The target is a putative Se/S carrier protein-like domain-containing protein from Oscillospiraceae, possibly a single domain of it: MNDAYLMISFENTHSAIQTERLLEPHFKVATMPTLRTVTQSCGISLRLAAEDYELARKMVAESGLSPEMYAIYLVDSNKNVLELSK

The starting binder is a nanobody (VHH) of 122 residues: QVQLQESGGGLVQAGGSLRLSCAAAGRTDSIRNMGWFRQAPGKEREFVGTMFLSSGSTYYADSVKGRFIISRDNAKNTVYLQMNSLKPEDTAVYYCAAQAGNSRRGRSYQYWGQGTQVTVSS

Predicted structure:
Amino acid sequence: MNDAYLMISFENTHSAIQTERLLEPHFKVATMPTLRTVTQSCGISLRLAAEDYELARKMVAESGLSPEMYAIYLVDSNKNVLELSK
Amino acid sequence: QVQLQESGGGLVQAGGSLRLSCAAAGRTDSIRNMGWFRQAPGKEREFVGTMFLSSGSTYYADSVKGRFIISRDNAKNTVYLQMNSLKPEDTAVYYCAAQAGNSRRGRSYQYWGQGTQVTVSS
């Protein structure tokens, strides 16, 4: 039913790795290459199921990571992106 | 430029159904996403759901999953929000929003309608 997925992009690799470790115990998290339509980000992003958005965004916001260091996208099967609220 | 106009709001009893429409006008061929938000008095605007127009893929907020369905007409310039099993908590002004995508614009919604009131009585 939902064939879209969540991509979280980061300004640097350290933030991506630390966020992966934060989320890994709670979600199915995979690394993925950052989609080229998302500029000014490091080349590694995190992929999660779209249904994980509400809890995952709350956990990242509460982790203390600066909002400027990441962005959350919904990605469809054609790799179109929509930025969601943090 | 894109213009959005919501319609179909009104008063409905809990457990009932209502269908909202959002008509897009202007440069509608540039629209990549159309979605719905809502805002109750004294609360922040809340995401409801969205549809990627090219793929038809949809995504819904947890609070409305299984009750609300986004659909579109064959011309892809009108989207609908079918709201079923309505609860008093669904009472809000509902806004239609559109993302018109290219590399020089952001990946969030740029165009917004005026809103349509939905009131669910107990």
């Amino acid at each position: 039913m939902n064939d879209a997925y969540l991509m979280i992009s980061f300004e640097n690799t350290h933030s991506a790795i630390q966020t992966e470790r934060l989320l890994e115990p709670h979600f199915k998290v995979a690394t993925m290459p950052t989609l080229r339509t998302v500029t000014q980000s490091c080349g590694i992003s995190l992929r999660l199921a779209a249904e994980d958005y509400e809890l995952a965004r709350k956990m990242v916001a509460e982790s203390g990571l600066s909002p400027e260091m990441y962005a959350i996208y919904l990605v469809d099967s054609n790799k179109n992106v929509l930025e969601l609220s943090k | 430029q894109v213009q959005l106009q919501e319609s179909g709001g009104g008063l409905v009893q809990a457990g009932g159904s209502l269908r909202l429409s959002c008509a897009a006008a202007g440069r509608t061929d540039s629209i990549r996403n159309m979605g719905w938000f809502r805002q109750a008095p004294g609360k922040e605007r809340e995401f409801v759901g969205t549809m990627f127009l090219s793929s038809g893929s949809t995504y819904y907020a947890d609070s409305v999953k299984g009750r609300f369905i986004i659909s579109r007409d064959n011309a892809k310039n009108t989207v609908y929000l079918q709201m079923n099993s309505l609860k008093p908590e669904d009472t809000a002004v509902y806004y239609c929003a559109a993302q018109a995508g290219n590399s020089r614009r952001g990946r969030s919604y740029q165009y917004w309608g005026q809103g349509t009131q939905v009131t669910v009585s107990s």

The site centres on the target's strand residues Tyr73 to Asp76 and Asn80 to Glu83, bordered by loops and by a helix carrying Ala50 and Tyr53. Numbering runs sequentially along each chain, without an antibody scheme. All structures and binding changes here are computed rather than measured, and come from a model's assessment of each predicted interface.

At the start, the binder's Asn33, Thr50, Phe52, Gln99 and Tyr109 gather around target Leu82. In CDR2, Ser54 hydrogen-bonds to the target's Asn78 and Asn80, Ser55 to its Asp76, and Tyr59 reaches the helix. Each design is compared with the reference, the best design up to that point, which is initially the starting nanobody.

The first design changes glutamine 99 to isoleucine in CDR3. The glutamine lies against target Leu82 and hydrogen-bonds to the backbone of target Val81. Predicted binding is sharply reduced, and the swap is dropped. The model cannot place this binder with confidence, so its contacts are unknown. Isoleucine has no side-chain amide and branches close to the backbone, so it may lack both the polarity and the shape this spot needs.

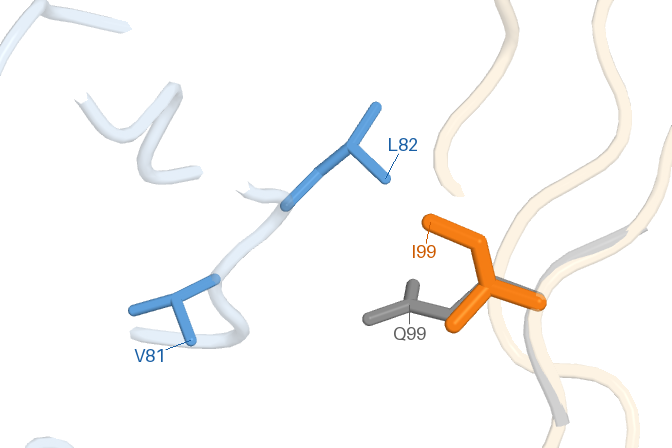
Glutamine 99 to isoleucine, laid onto the earlier pose beside target Val81 and Leu82, with the old side chain gray, the new one orange and target residues blue. Each close-up shows one of several predicted models, with close polar atoms joined by dashes; a bond that most other predictions lack is treated as absent in the text.

Further along CDR3, a design swaps arginine 107 to histidine. The arginine rests on the target's Tyr73 and Val81, while its backbone hydrogen-bonds to that of target Glu83. This leaves predicted binding essentially unchanged, and the arginine stays. Histidine keeps those interactions and also touches target Thr37, with a hydrogen bond to its backbone. The position apparently does not need arginine's length or full charge, and a bond between backbones can survive a change of side chain.

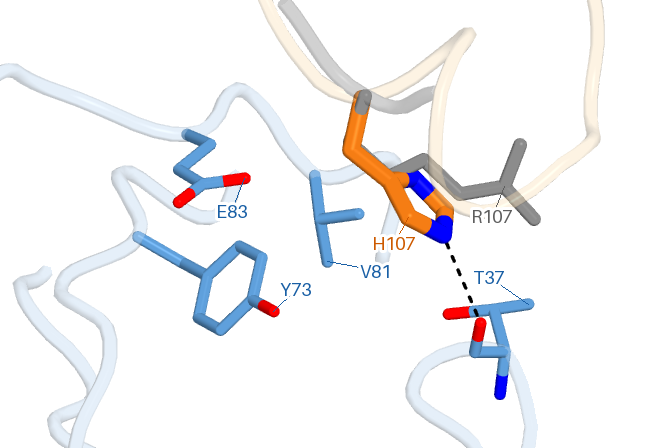
Arginine 107 to histidine, with target Thr37, Tyr73, Val81 and Glu83.

In CDR2, the next swap is serine 57 to threonine. The serine only grazes the target's Asp3, Asp76 and Ser77. Predicted binding is improved, and this design becomes the reference. Threonine settles against target Ala4 and Asp76. Its extra methyl group probably fills a little space between the target's N-terminal loop and the strand, turning a loose approach into real contact.

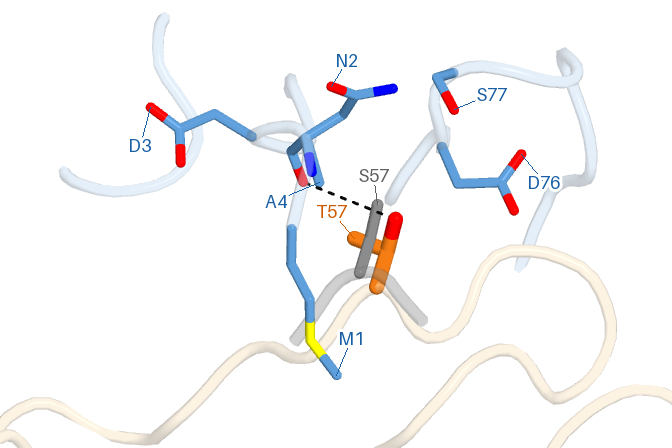
Serine 57 to threonine, with the target's Met1 to Ala4, Asp76 and Ser77.

With Thr57 in place, a design takes serine 108 to glycine. This CDR3 serine makes only glancing contact with target Leu82 and Glu83. The outcome is a large reduction in predicted binding, so the serine is kept. No reliable pose emerges, and such light contacts do not explain the loss. Glycine allows a backbone much more freedom, which may unsettle the stretch that presents binder residues 107 and 109 to the target.

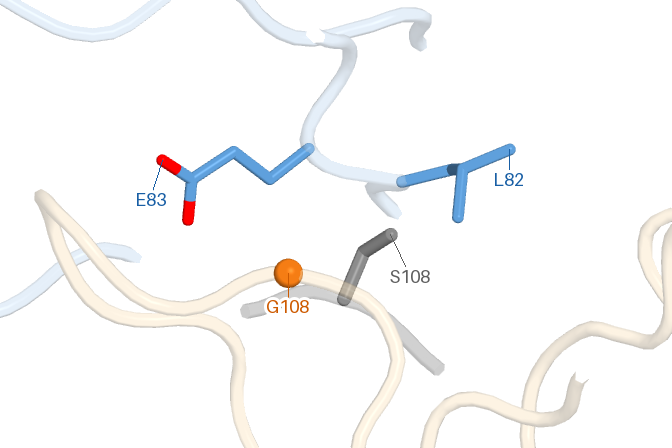
Serine 108 to glycine, beside target Leu82 and Glu83.

Another CDR3 design changes arginine 104 to proline, where the arginine just brushes target Thr39. Predicted binding stays about level, and the reference stands. The proline makes no lasting contact with the target. Since removing the charge and restricting the backbone have so little effect, this part of the loop probably contributes little to the interface.

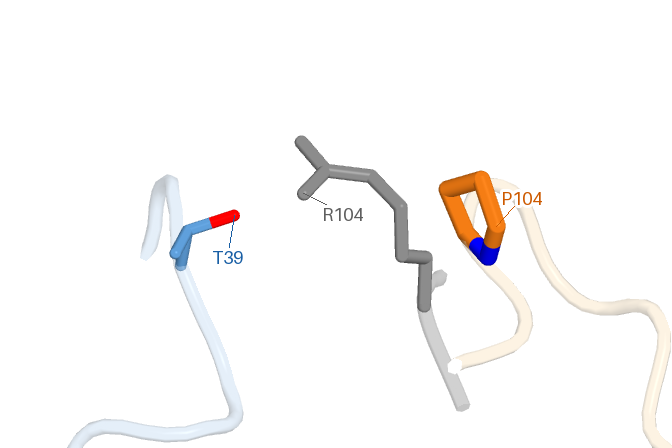
Arginine 104 to proline, near target Thr39.

Two swaps then come together, threonine 57 to serine and glutamine 99 to arginine. In the reference, the threonine contacts target Ala4 and Asp76, and the glutamine contacts target Leu82. Predicted binding is greatly reduced, and neither swap is kept. The complex has no dependable pose, and the loss cannot be divided cleanly between the two. Serine undoes the earlier gain, but the starting binder docks with serine there, which casts suspicion on the arginine. A long, charged side chain may fit poorly beside Leu82.

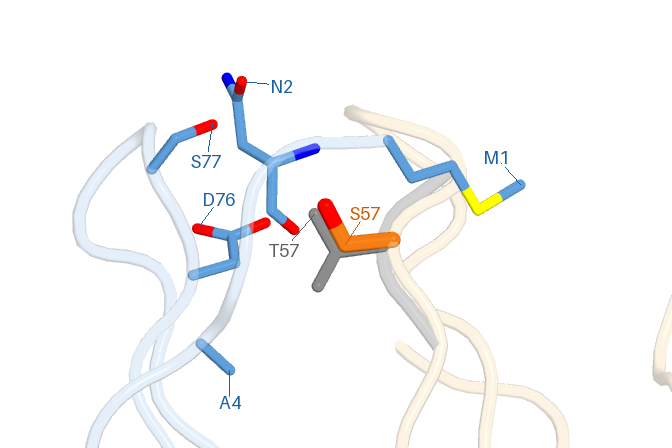
Threonine 57 to serine, laid onto the earlier pose, with target Met1, Asn2, Ala4, Asp76 and Ser77.

The next design swaps asparagine 102 to phenylalanine, at a CDR3 position with no consistent target contact. Predicted binding falls steeply, and the reference keeps its asparagine. The model finds no convincing placement for the variant, and the contacts offer no explanation. Asparagine often supports tight turns, so a bulky aromatic replacement might alter the shape of the loop.

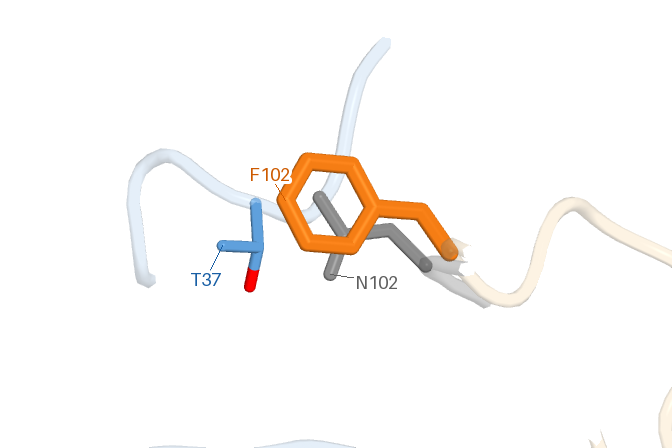
Asparagine 102 to phenylalanine, with target Thr37.

Near the end of CDR3, a design changes tyrosine 109 to leucine. The tyrosine leans on target Leu82. Here predicted binding is reduced, and the swap is set aside. Leucine loses steady contact with the target, and the whole pose moves. Binder Phe52 leaves target Val81 and Leu82, and binder Ser54 loses its hydrogen bond to target Asn80.

New contacts form in the shifted pose: binder Phe47 meets Leu82, binder Asn33 hydrogen-bonds to the Val81 backbone, and the backbone of binder Arg45 bonds to target Ser85. They evidently do not compensate. Leucine may be too short, or the wrong shape, to stand in for a flat ring.

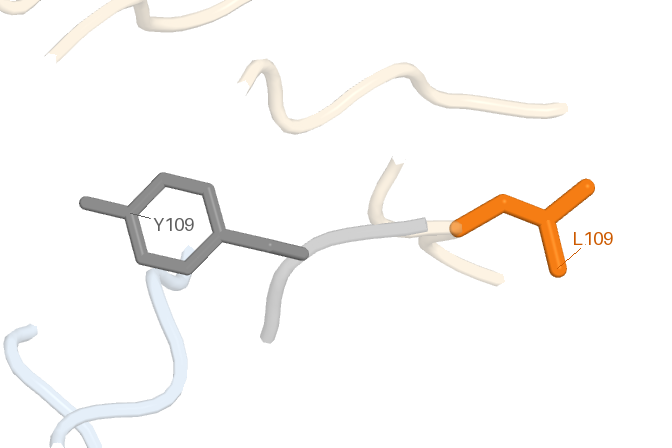
Tyrosine 109 to leucine, with the old binder laid onto the new pose and no target residue near enough to draw.

At the same position, the following design swaps tyrosine 109 to phenylalanine, again replacing the ring that lies on target Leu82. Predicted binding is improved, making this the new reference, with Thr57 and Phe109. Phenylalanine holds the same contact, so the contacts alone do not account for the gain. A plausible reading is that the ring does the useful work, while tyrosine's hydroxyl, with no hydrogen-bond partner on the target, is a burden near a nonpolar side chain.

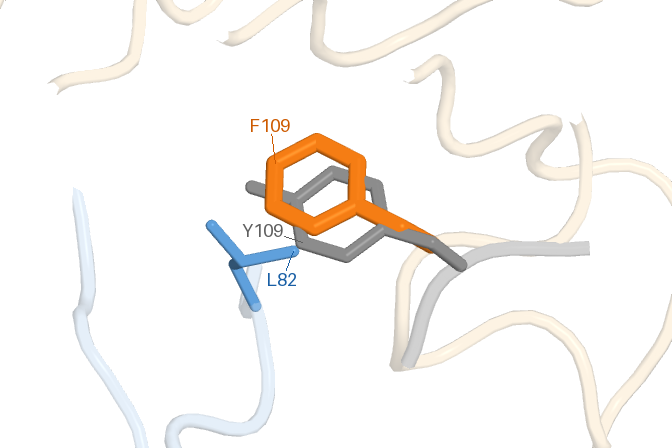
Tyrosine 109 to phenylalanine, against target Leu82.

A paired design combines arginine 32 to asparagine in CDR1 with arginine 107 to leucine in CDR3. Arg32 skims target Asn80. In this reference, Arg107 lies on the target's Tyr73 and Val81, hydrogen-bonds to the Thr37 backbone and keeps its backbone bond with Glu83. Together the swaps improve predicted binding, and both pass into the reference.

Asn32 has no regular contact with the target. Leu107 gives up the Thr37 bond but retains Tyr73, Val81 and the backbone link to Glu83. Leucine is a reasonable match for that largely nonpolar patch, but neither swap is tested alone, so the gain belongs to the pair.

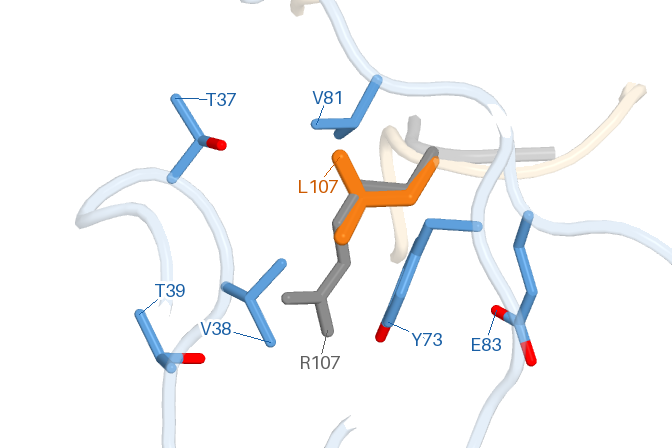
Arginine 107 to leucine, with target Thr37 to Thr39, Tyr73, Val81 and Glu83.

On this background, a design makes the single swap threonine 57 to serine. The threonine now sits against target Asp76. Predicted binding is reduced, so threonine remains. Serine comes only fleetingly near target Asn2 and Asp76. Both residues carry a hydroxyl, which again points to the methyl group as the useful difference.

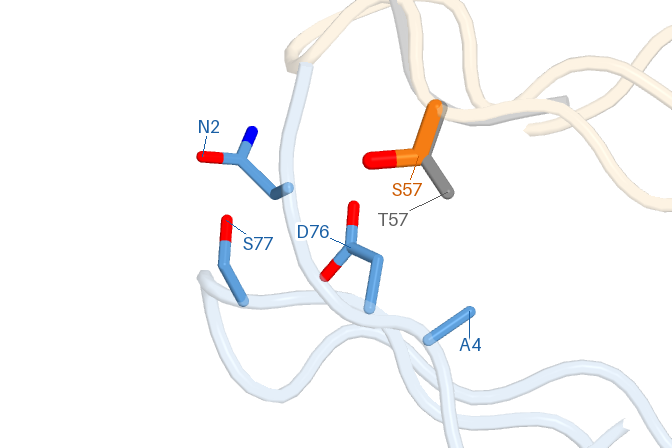
Threonine 57 to serine, with target Asn2, Ala4, Asp76 and Ser77.

Back in CDR3, the swap is arginine 104 to alanine, and the arginine has no persistent target contact in this reference. There is no real change in predicted binding, and the swap is not adopted. Alanine does touch target Thr39, to no evident benefit. Like the proline design, this suggests a tolerant position at the edge of the interface.

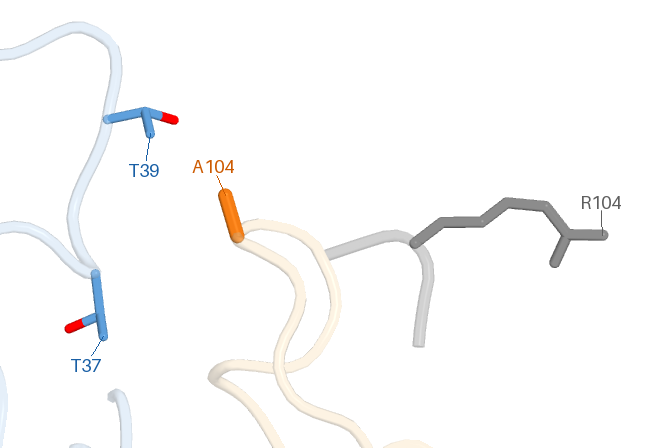
Arginine 104 to alanine, with the old binder laid onto the new pose near target Thr37 and Thr39.

Another design returns phenylalanine 109 to tyrosine, at the contact with target Leu82. The result is reduced predicted binding, and Phe109 is retained. Tyrosine still reaches Leu82, so the difference presumably lies in the hydroxyl. The preference for the plain ring thus holds both with and without Asn32 and Leu107.

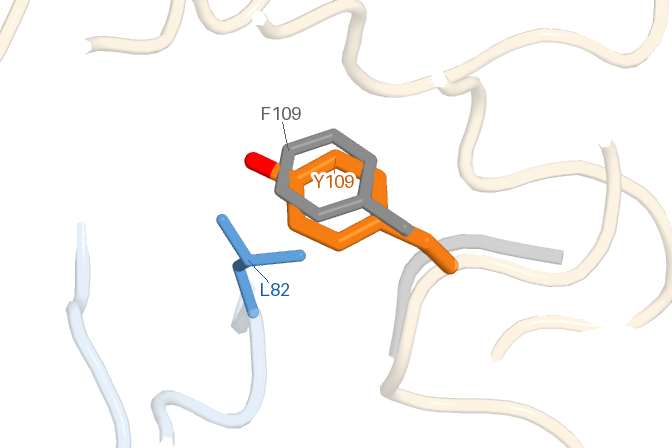
Phenylalanine 109 to tyrosine, against target Leu82.

In CDR2, a design changes serine 55 to threonine. The serine hydrogen-bonds to target Asp76. Predicted binding is about the same, and the reference keeps serine. Threonine preserves the bond and adds contact with target Asn78. Either hydroxyl can serve the aspartate, and a methyl group beside this polar loop seems to offer little.

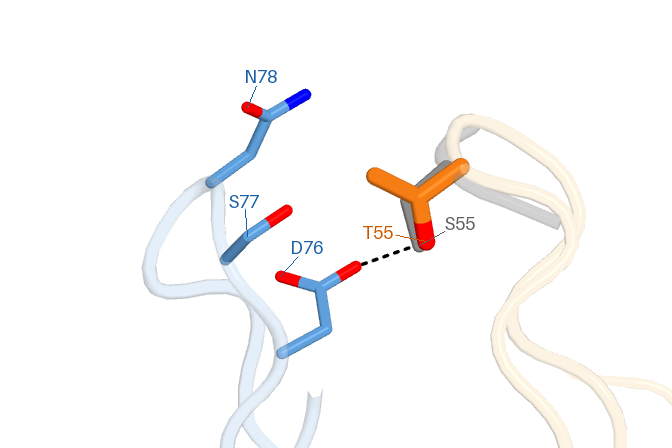
Serine 55 to threonine, with target Asp76, Ser77 and Asn78.

Close by, the swap is threonine 57 to isoleucine, replacing the side chain that rests on target Asp76. Predicted binding is effectively unchanged, and Thr57 stays. Isoleucine spreads across the target's Asp3, Ala4, Asp76 and Ser77. The hydroxyl therefore looks dispensable, and the branched shape that both residues have and serine lacks may be what counts. Isoleucine's added bulk meets mostly polar residues, which could explain why it gains nothing.

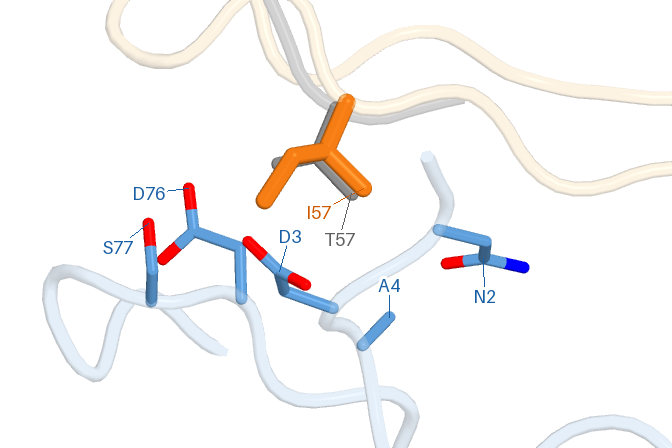
Threonine 57 to isoleucine, with the target's Asn2 to Ala4, Asp76 and Ser77.

In CDR1, a design swaps asparagine 33 to tyrosine. The asparagine belongs to the cluster around target Leu82. Predicted binding is strongly reduced, and the swap is discarded. The variant cannot be docked with confidence. With several binder side chains already enclosing Leu82, there is probably no room for a large ring here.

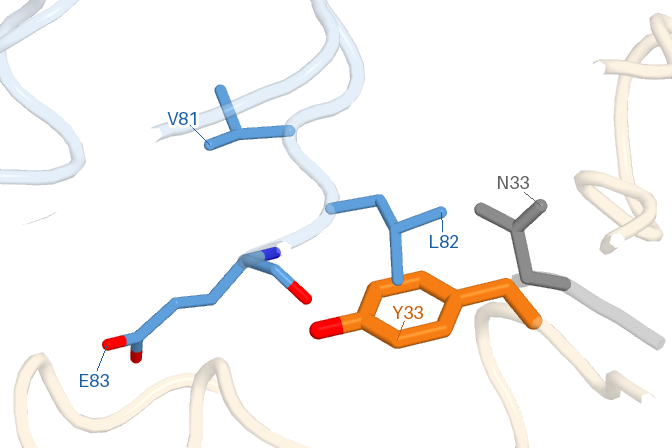
Asparagine 33 to tyrosine, beside target Val81, Leu82 and Glu83.

A further CDR2 design changes phenylalanine 52 to methionine. The ring spans the target's Leu74, Asp76, Asn80, Val81 and Leu82. Predicted binding drops by a large margin, and the phenylalanine is kept. No trustworthy pose results. Methionine is also hydrophobic, but its thin, flexible chain probably cannot cover both strands as a rigid ring does.

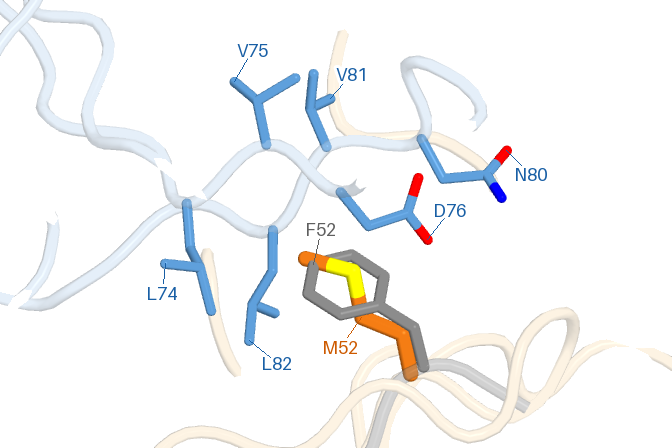
Phenylalanine 52 to methionine, with the target's Leu74 to Asp76 and Asn80 to Leu82.

The best design overall carries arginine 32 to asparagine, serine 57 to threonine, arginine 107 to leucine and tyrosine 109 to phenylalanine. Its predicted binding is greatly improved over the start, and its interface is modelled with confidence.

Its sequence is: QVQLQESGGGLVQAGGSLRLSCAAAGRTDSINNMGWFRQAPGKEREFVGTMFLSSGTTYYADSVKGRFIISRDNAKNTVYLQMNSLKPEDTAVYYCAAQAGNSRRGLSFQYWGQGTQVTVSS

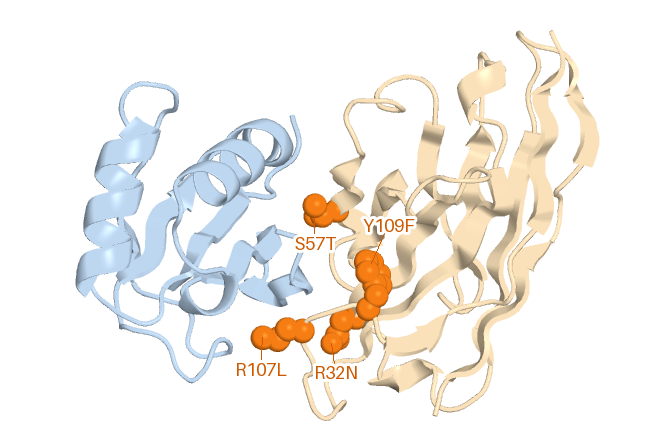
The whole final complex, with the target pale blue, the binder pale orange and the side chains that differ from the start as orange spheres.

The predictions favor a binder that closely surrounds target Leu82, using Asn33, Thr50, Phe52, Gln99 and Phe109. Position 52 wants a ring that covers both strands, and position 109 does best with a ring lacking a hydroxyl. Position 107 lies on target Tyr73 and Val81 and bonds through its backbone to Glu83. It accepts arginine, histidine or leucine, though the modelled gain with leucine comes in company with Asn32.

Around target Asp76, the models favor a branched side chain at binder position 57, either threonine or isoleucine, and accept either small hydroxyl residue at 55. Binder Ser54 bonds to target Asn80, and binder Tyr59 contacts Ala50, Tyr53 and Leu74 while bonding to the Ala50 backbone, but neither is varied. Also untested is framework Asp62, whose backbone bonds to target Glu54 while their negative charges sit close together. Position 104 tolerates the changes tried.

The predictions argue against tyrosine at 33, methionine at 52, serine at 57, leucine at 109 and isoleucine at 99, and probably arginine at 99 too. They also disfavor phenylalanine at 102 and glycine at 108, where the original CDR3 residues hardly meet the target but may hold the loop in shape.